# Designing a minibinder for a BFN domain-containing protein

Our target is a BFN domain-containing protein from Propionibacteriaceae.

Here is its sequence: MIELDVVGVRIEKNTNTPMLLLRDPDTGRCLPIWIGAAEASAIVNALEGVIPSRPLTHDLMAELLSTLGHTELSGHITSTLDGVFHAELTVDGQTIEARPSDVVALSLRCGFKVTCSGELMAQVGVEMFEQNEDEVKRFRSFLDTVSPDDFEQ

And here is our starting binder: SRKIRRMVEELIRDGYELADMLEEVIKLQKEFTEQGSGSLEELMRHMKAAKEFGERYMRKIMDLIEELEAQ

In silico complex, binder last:
């Protein structure tokens, strides 16, 4: 069971479609999930601490959960089929099928964890490069010191 | 030997090309992860290319080591 950080929302340049980016902090692997514009706005507002003058849908849902006393909350991204990700919201032991975007939007407002399986991450995760600019600069500097003429004997 | 000299020349040339590819991947990755926009498909394409080139480069290094040990 992998606990995921919410990195944020990215906009695909070619299609102008939003993508939710989640990350396993232990390995740096990322889950990219395509989402809708309204869902992206809800997530971005929560990440940036935007408080609307009137509550929007996810704000109302979070307030409802709090007012009714539901405190045992969790989210789990369960599977993907044909590029569509499925998720579950668990509320006081009751599991509700949900979109990953809605689970994440609520998680940021309510403060619960969102998880996925190691199998799902292995199936569709993106592994980022760990090299940094300094390592590449050192490699270039090493190449500058090597001469093929030193091997002509 | 002339063979070893040629192998070293090739490795130096390929080394600079690999460094260029890695710099581009780092740039694209930073744009994607830090700047809020970019293309995941483009990033993944460059990462795959750099990885495949790096693997070939490592095999060429191993070939050089074997040749040096044979002489």
């Amino acid at each position: 069971m992998i606990e995921l950080d919410v990195v944020g929302v990215r906009i695909e340049k070619n299609t102008n479609t939003p993508m939710l980016l989640l990350r396993d902090p232990d390995t740096g692997r990322c889950l990219p999930i395509w989402i809708g514009a309204a869902e992206a706005s809800a997530i971005v507002n929560a990440l940036e601490g935007v408080i609307p003058s009137r509550p929007l849908t996810h704000d109302l849902m979070a307030e409802l959960l709090s007012t009714l006393g539901h405190t045992e909350l969790s989210g789990h991204i369960t599977s993907t089929l044909d590029g569509v990700f499925h998720a579950e919201l668990t509320v006081d032991g009751q599991t509700i099928e949900a979109r990953p975007s809605d689970v994440v939007a609520l998680s940021l407002r309510c403060g619960f964890k969102v998880t996925c399986s190691g199998e799902l991450m292995a199936q569709v995760g993106v592994e980022m490069f760990e090299q940094n600019e300094d390592e590449v600069k050192r490699f270039r500097s090493f190449l500058d010191t090597v001469s093929p003429d030193d091997f002509e004997q | 030997s002339r063979k070893i000299r040629r192998m070293v020349e090739e490795l130096i040339r390929d080394g600079y090309e690999l460094a260029d590819m890695l710099e581009e991947v780092i740039k694209l990755q930073k744009e994607f992860t830090e700047q809020g926009s970019g293309s995941l498909e483009e990033l993944m394409r460059h990462m795959k290319a750099a990885k495949e080139f790096g693997e070939r480069y490592m095999r060429k290094i191993m070939d050089l080591i074997e040749e040096l040990e044979a002489q």

Every structure we discuss is a computer model, and every effect on binding is predicted from those models rather than measured.

## 1. S37G

Predicted binding to the target after S37G: unchanged, tentatively. Position 37 sits in the loop between the binder's two helices, where serine only grazes the target's R10 and I11. Glycine still grazes I11, so there seems to be little to lose here. The starting design remains the current lead.

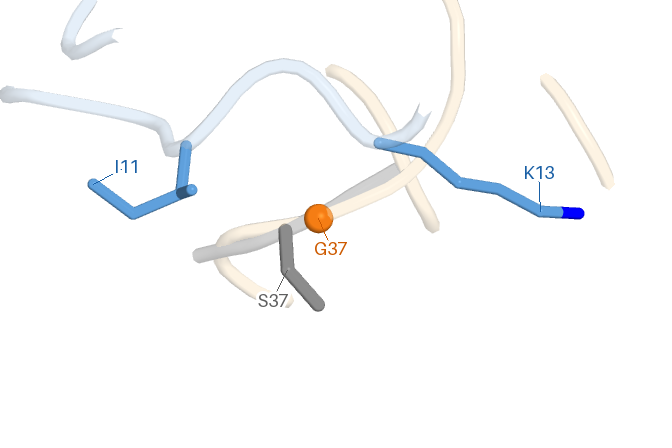
S37G beside the target's I11 and K13, with the old side chain in gray, the new one in orange and target residues in blue. Each close-up shows one of several predicted models, with close polar atoms joined by dashes; only those that persist from model to model count as bonds in the text.

## 2. E34Q+L40E+L43V

The modelled grip of the E34Q+L40E+L43V variant loosens. In the binder's second helix, L40 rests against the target's P32 and V126, and L43 against its M128. Neither replacement holds a steady contact, and position 34, at the end of the first helix, gives up a faint touch on target R10.

Notice that the damage spreads: binder F32 loses its hold on target R10 and M19, and binder I26 leaves target N132. A charge and a shorter side chain probably suit this hydrophobic patch poorly, though we cannot divide the blame. We keep the current lead.

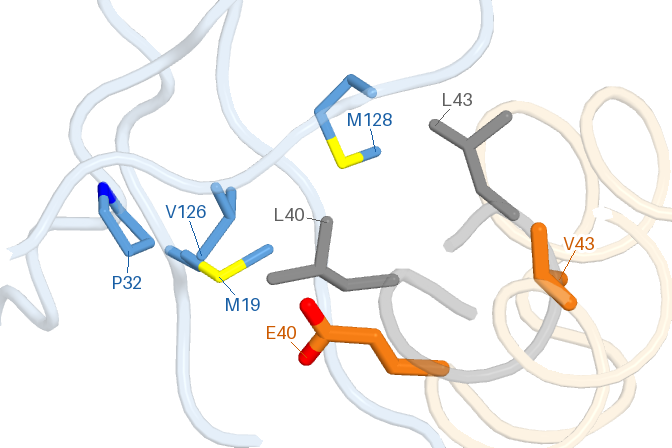
L40E and L43V near the target's M19, P32, V126 and M128.

## 3. D20E+G36A

The computed outcome of D20E+G36A for engagement of the target is no real change. Lengthening the acid at position 20, in the first helix, costs its salt bridge with target R140. Meanwhile, in the loop, A36 forms a backbone-to-backbone hydrogen bond with target I11, and binder Q35 gains a backbone hydrogen bond to target R10. Perhaps the gains offset the loss. Neither swap is kept.

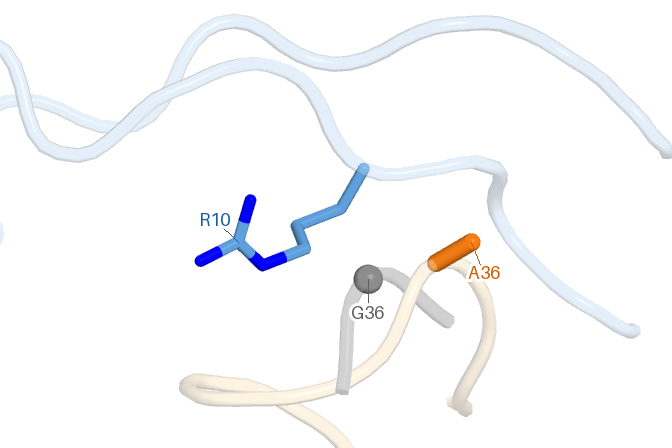
G36A next to the target's R10.

## 4. S37P

After S37P, predicted binding stays about where it was. Like glycine, proline merely brushes target I11. We have now put both the most flexible and the most constrained residue at this loop position, which suggests that it asks little of its occupant. Serine stays.

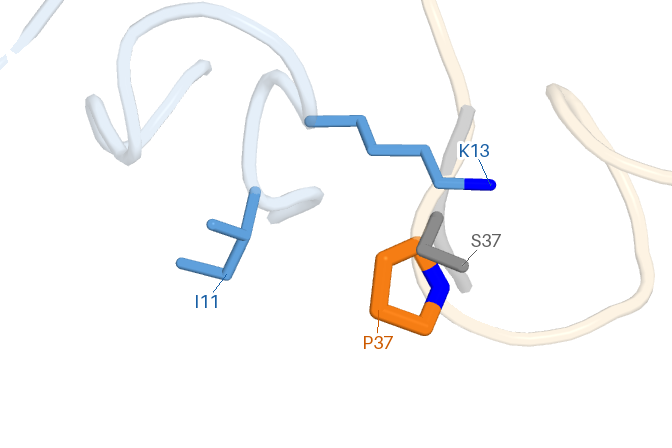
S37P with the target's I11 and K13.

## 5. Y16D+A19D+E23K

The predicted grip of the Y16D+A19D+E23K variant loosens drastically. The model cannot place this binder with confidence, so we can only reason from the old contacts, all on the first helix. Y16 leans on target L143 and hydrogen-bonds to D144. A19 fits against the target's F139 and R140, while E23 touches its V136 and pairs with R140.

Now picture the swaps: an acid facing D144, another crowded against an aromatic ring, and a lysine facing R140. Like-charge repulsion and a buried charge are both plausible causes. We discard the variant.

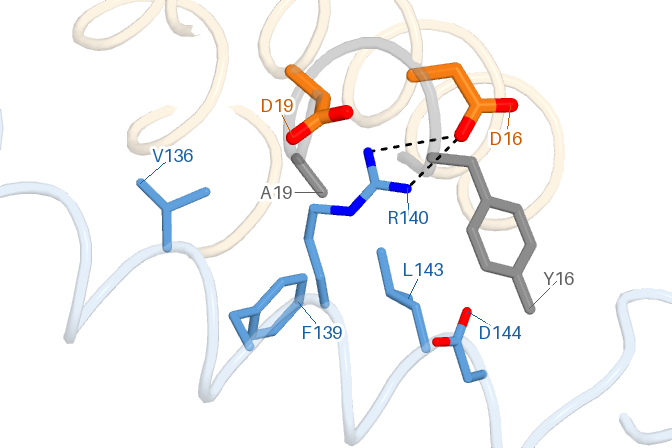
Y16D and A19D opposite the target's V136, F139, R140, L143 and D144.

## 6. G15Y+L40T+M44W

For engagement of the target, the predicted outcome of G15Y+L40T+M44W is a large loss. Again we get no trustworthy placement. In the current lead, G15 of the first helix lies just within reach of the target's F139 and L143, where a tyrosine may not fit. On the second helix, L40 and M44 share target V126, and L40 also meets P32. Threonine offers less hydrophobic surface, and tryptophan needs much more room. Any of these could be responsible, and none goes forward.

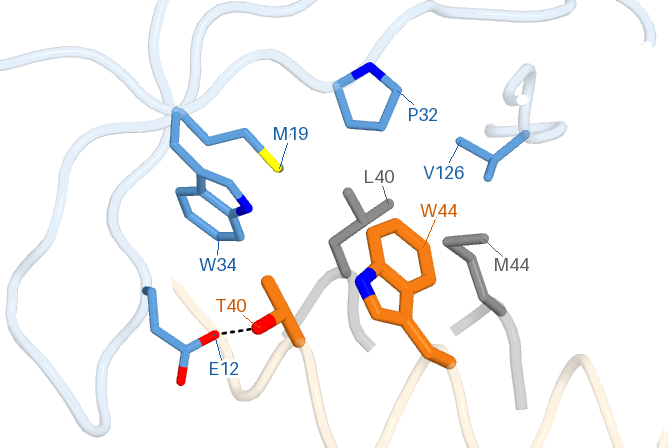
L40T and M44W with the target's E12, M19, P32, W34 and V126.

## 7. E23Y+E34Q+A50I

Computed binding after E23Y+E34Q+A50I: essentially unchanged. Tyrosine keeps position 23 against target V136 but gives up the salt bridge to R140, and isoleucine takes over alanine's contact with target F129 in the second helix. Binder Y16 replaces A19 against the side of R140, and binder M47 reaches the target's E127 and M128.

Q34 again makes no lasting contact. Its being tolerated here hints that the trouble in step 2 came from the leucine swaps. The current lead stands.

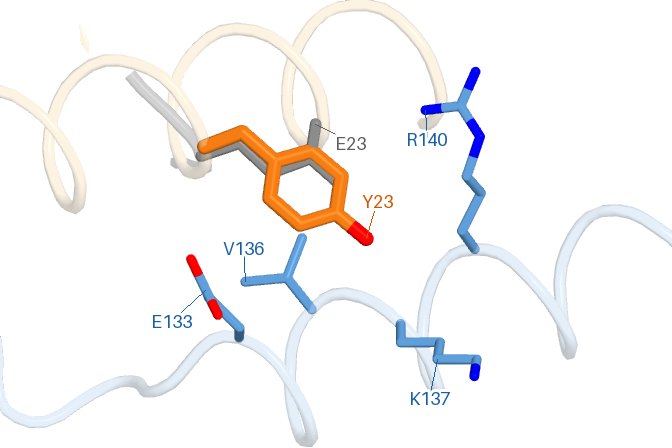
E23Y among the target's E133, V136, K137 and R140.

## 8. E9L+L18N

The modelled grip of the E9L+L18N variant neither tightens nor loosens. Both positions are in the first helix. Leucine lies against target P148 just as glutamate did, so that contact probably needs only the carbon part of a side chain. Asparagine at 18 drops what was only a glancing contact with target F139. We keep neither.

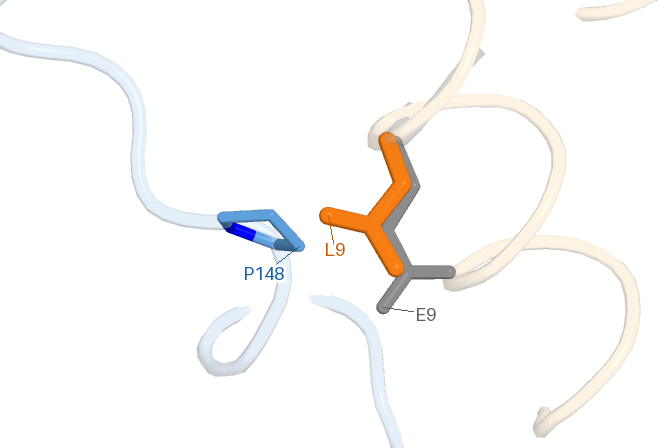
E9L against the target's P148.

## 9. E23M+S39E

The predicted outcome of E23M+S39E for engagement is no appreciable change. Methionine at 23 trades the salt bridge with target R140 for packing against E133, and still covers V136. Once more, binder Y16 takes over from A19 beside R140. In the loop, S39 hydrogen-bonds to target E12, whereas glutamate brings a like charge close to it. That looks unfavorable, and the contacts do not tell us why it costs so little. We stay with the current lead.

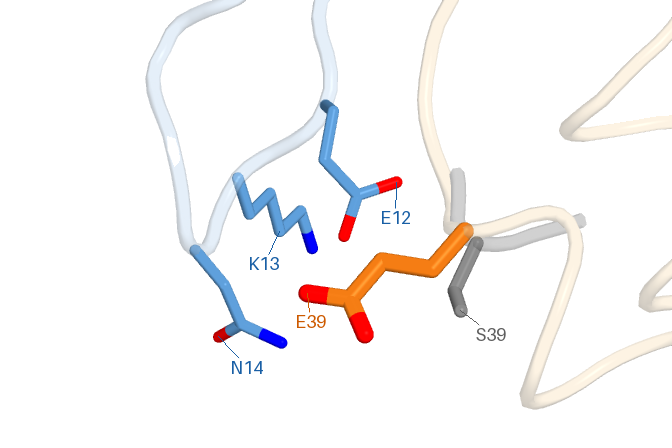
S39E near the target's E12, K13 and N14.

## 10. I4V+L18R

Following I4V+L18R, expected binding is about the same. Near the start of the first helix, valine preserves isoleucine's contact with target F151, so a slightly smaller hydrophobic group appears sufficient. Position 18 exchanges a faint touch on target F139 for an equally faint one on Q131. Binder Q35 again picks up its backbone bond to target R10, with no evident benefit. Both swaps are set aside.

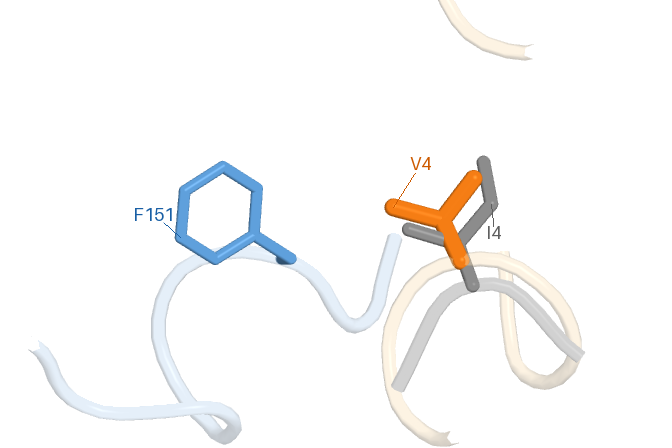
I4V beside the target's F151.

## 11. Y16P+E23D+E34L

The Y16P+E23D+E34L variant holds the target about as firmly as the current lead in the model. That may surprise you, since proline usually strains a helix and here gives up tyrosine's hydrogen bonds to target D144. It does still touch target L143, and binder I12 and L18 gain contacts with the target's S147 and F139, respectively. D23 keeps the bridge to target R140 but lets go of V136, while L34 finds no stable partner. The tyrosine, then, seems dispensable. Nothing is carried forward.

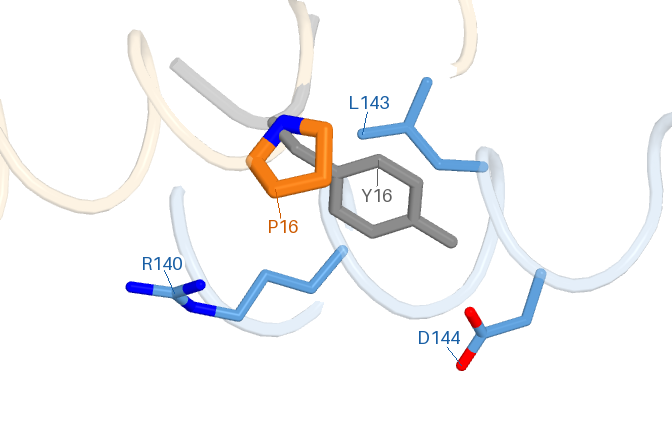
Y16P facing the target's R140, L143 and D144.

## 12. G38F

The computed outcome of G38F for engagement of the target is an improvement. Glycine at this loop position only skims the target's I11, E12 and K13. Phenylalanine nestles among its R10, I11, E12, M19 and W34, and the backbone at 38 now hydrogen-bonds to the backbone of I11 and K13.

The neighbors adjust too. Binder F32, Q35 and S37 gain contacts with the target's V126, R10 and K13, respectively, while binder L40 and L43 release V126 and M128. Because this is a single swap, we can credit it directly. The ring probably fills a partly hydrophobic hollow and anchors the loop along the target's strand. This variant becomes the current lead.

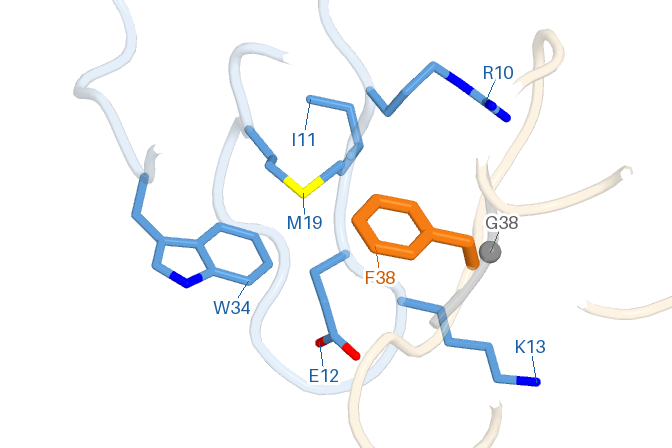
G38F with the target's R10, I11, E12, K13, M19 and W34.

## 13. Y16K+Q35G+M47Q

Predicted binding after Y16K+Q35G+M47Q: improved. Lysine at 16 still lies along target L143 and replaces tyrosine's hydrogen bonds with a salt bridge to D144, the opposite charge pairing from the one we tried in step 5. In the second helix, Q47 retains methionine's contact with target F129 and adds a hydrogen bond to the backbone of E127.

Against that, G35 in the loop only grazes target R10, and binder M44 leaves target V126. The new polar contacts are a likely explanation, but no swap is tested alone. All three join the current lead.

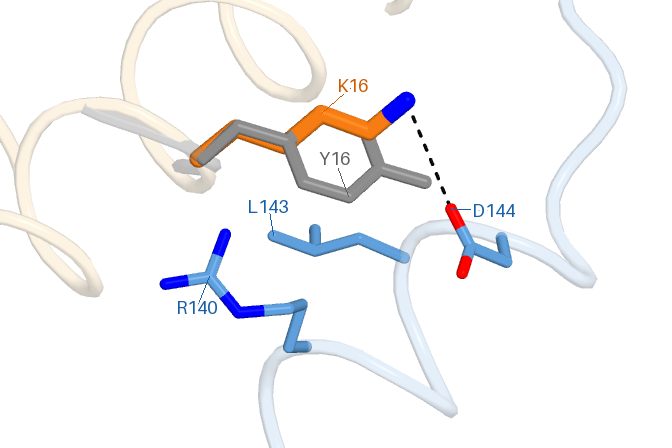
Y16K near the target's R140, L143 and D144.

## 14. M21Q

With M21Q, the modelled grip is neither tighter nor looser. Neither methionine nor glutamine at this first-helix position makes lasting contact with the target. Far away, binder S1 gains a backbone hydrogen bond with target Q153, to no visible effect. We retain methionine.

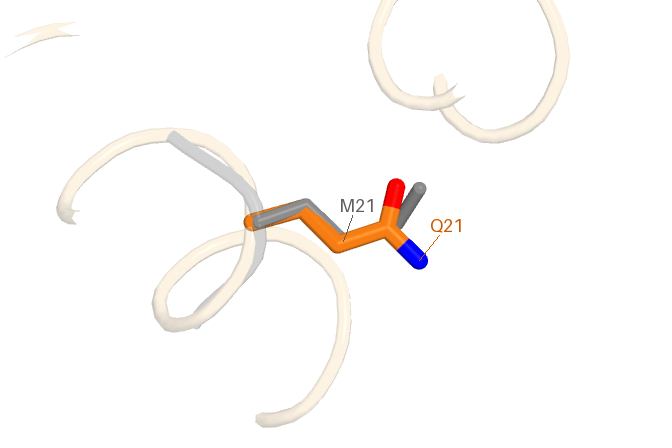
M21Q, with no target residue close enough to be drawn.

## 15. K51R

For engagement of the target, K51R is predicted to make little difference. Lysine in the second helix just reaches target F129, and arginine settles against it more fully. Several binder residues already surround that ring, so further coverage may add little. The current lead is unchanged.

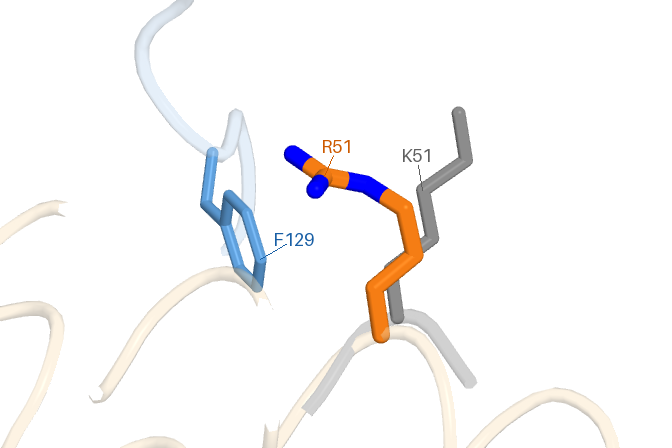
K51R next to the target's F129.

## 16. V8F+I26Y

Computed binding after V8F+I26Y: reduced. Yet both first-helix positions touch more of the target. F8 adds the target's V146 and S147 to valine's P148 and F151. Y26 adds the target's Q131 and V136 to isoleucine's N132 and E133, and hydrogen-bonds to the backbone of E130 and N132. At target F129, binder K51 moves in as A50 moves off.

The contacts alone do not explain this loss. Perhaps the larger rings disturb how the helix seats. We leave both swaps behind.

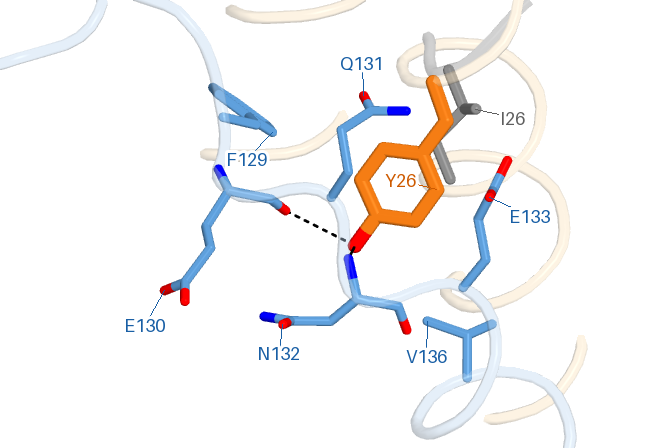
I26Y alongside the target's F129, E130, Q131, N132, E133 and V136.

## 17. S39D+M44K

The predicted grip of the S39D+M44K variant tightens. In the current lead, loop residue S39 rests against target K13. Aspartate instead hydrogen-bonds to target N14, a good match for a short acidic side chain. Binder T33 also gains contact with target L21, although binder E42 loses a salt bridge to K13.

Position 44 has no steady target contact before or after, and lysine may simply suit an exposed helix surface. We cannot separate the two swaps, and we keep both.

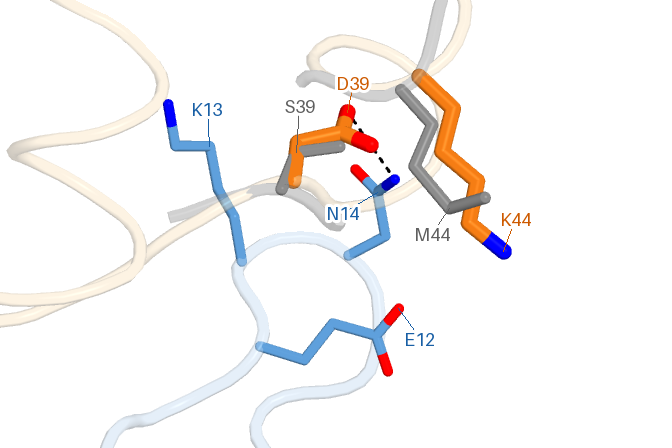
S39D with the target's E12, K13 and N14.

## What this target wants

Our best design combines Y16K+Q35G+G38F+S39D+M44K+M47Q. It is predicted to bind far better than the starting design, and its interface is modelled with confidence.

Here is its sequence: SRKIRRMVEELIRDGKELADMLEEVIKLQKEFTEGGSFDLEELKRHQKAAKEFGERYMRKIMDLIEELEAQ

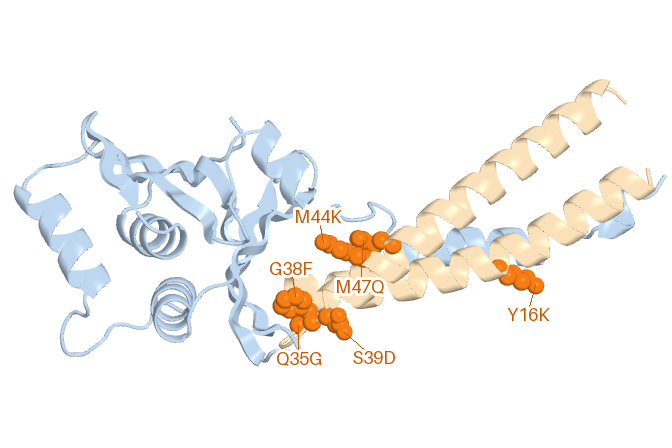
The final complex, with the target in pale blue, the binder in pale orange and side chains that differ from the start as orange spheres.

So what do the predictions favor? The clearest answer is an aromatic anchor at binder position 38, beside the target's M19 and W34, with the loop backbone bonded to its I11 and K13. Binder F32 and L40 cover the neighboring hydrophobic surface.

Along the first helix, the models favor modestly sized nonpolar side chains. Binder I4, V8 and I12 meet the target's stretch from V146 to F151, A19 sits against its F139, and L22 and V25 cover its F129, with I26 alongside N132 and E133.

Around those contacts, the best design uses matched polar partners: binder K16 with target D144, Q47 with the backbone of target E127, and D39 with target N14. Each arrived with other swaps, so its individual worth is uncertain. Binder R5 pairs with the target's D149 and E152, and D20 and E23 with its R140, though either of those last bridges can be traded away. Positions 18, 21, 34, 37 and 51 look forgiving.

Finally, the predictions warn against the combinations that put acids at 16 and 19 with lysine at 23, made position 40 polar while resizing other interface residues, or put large rings at 8 and 26. Touching more of this target is not enough; the models seem to favor bulk where there is room for it, as at position 38.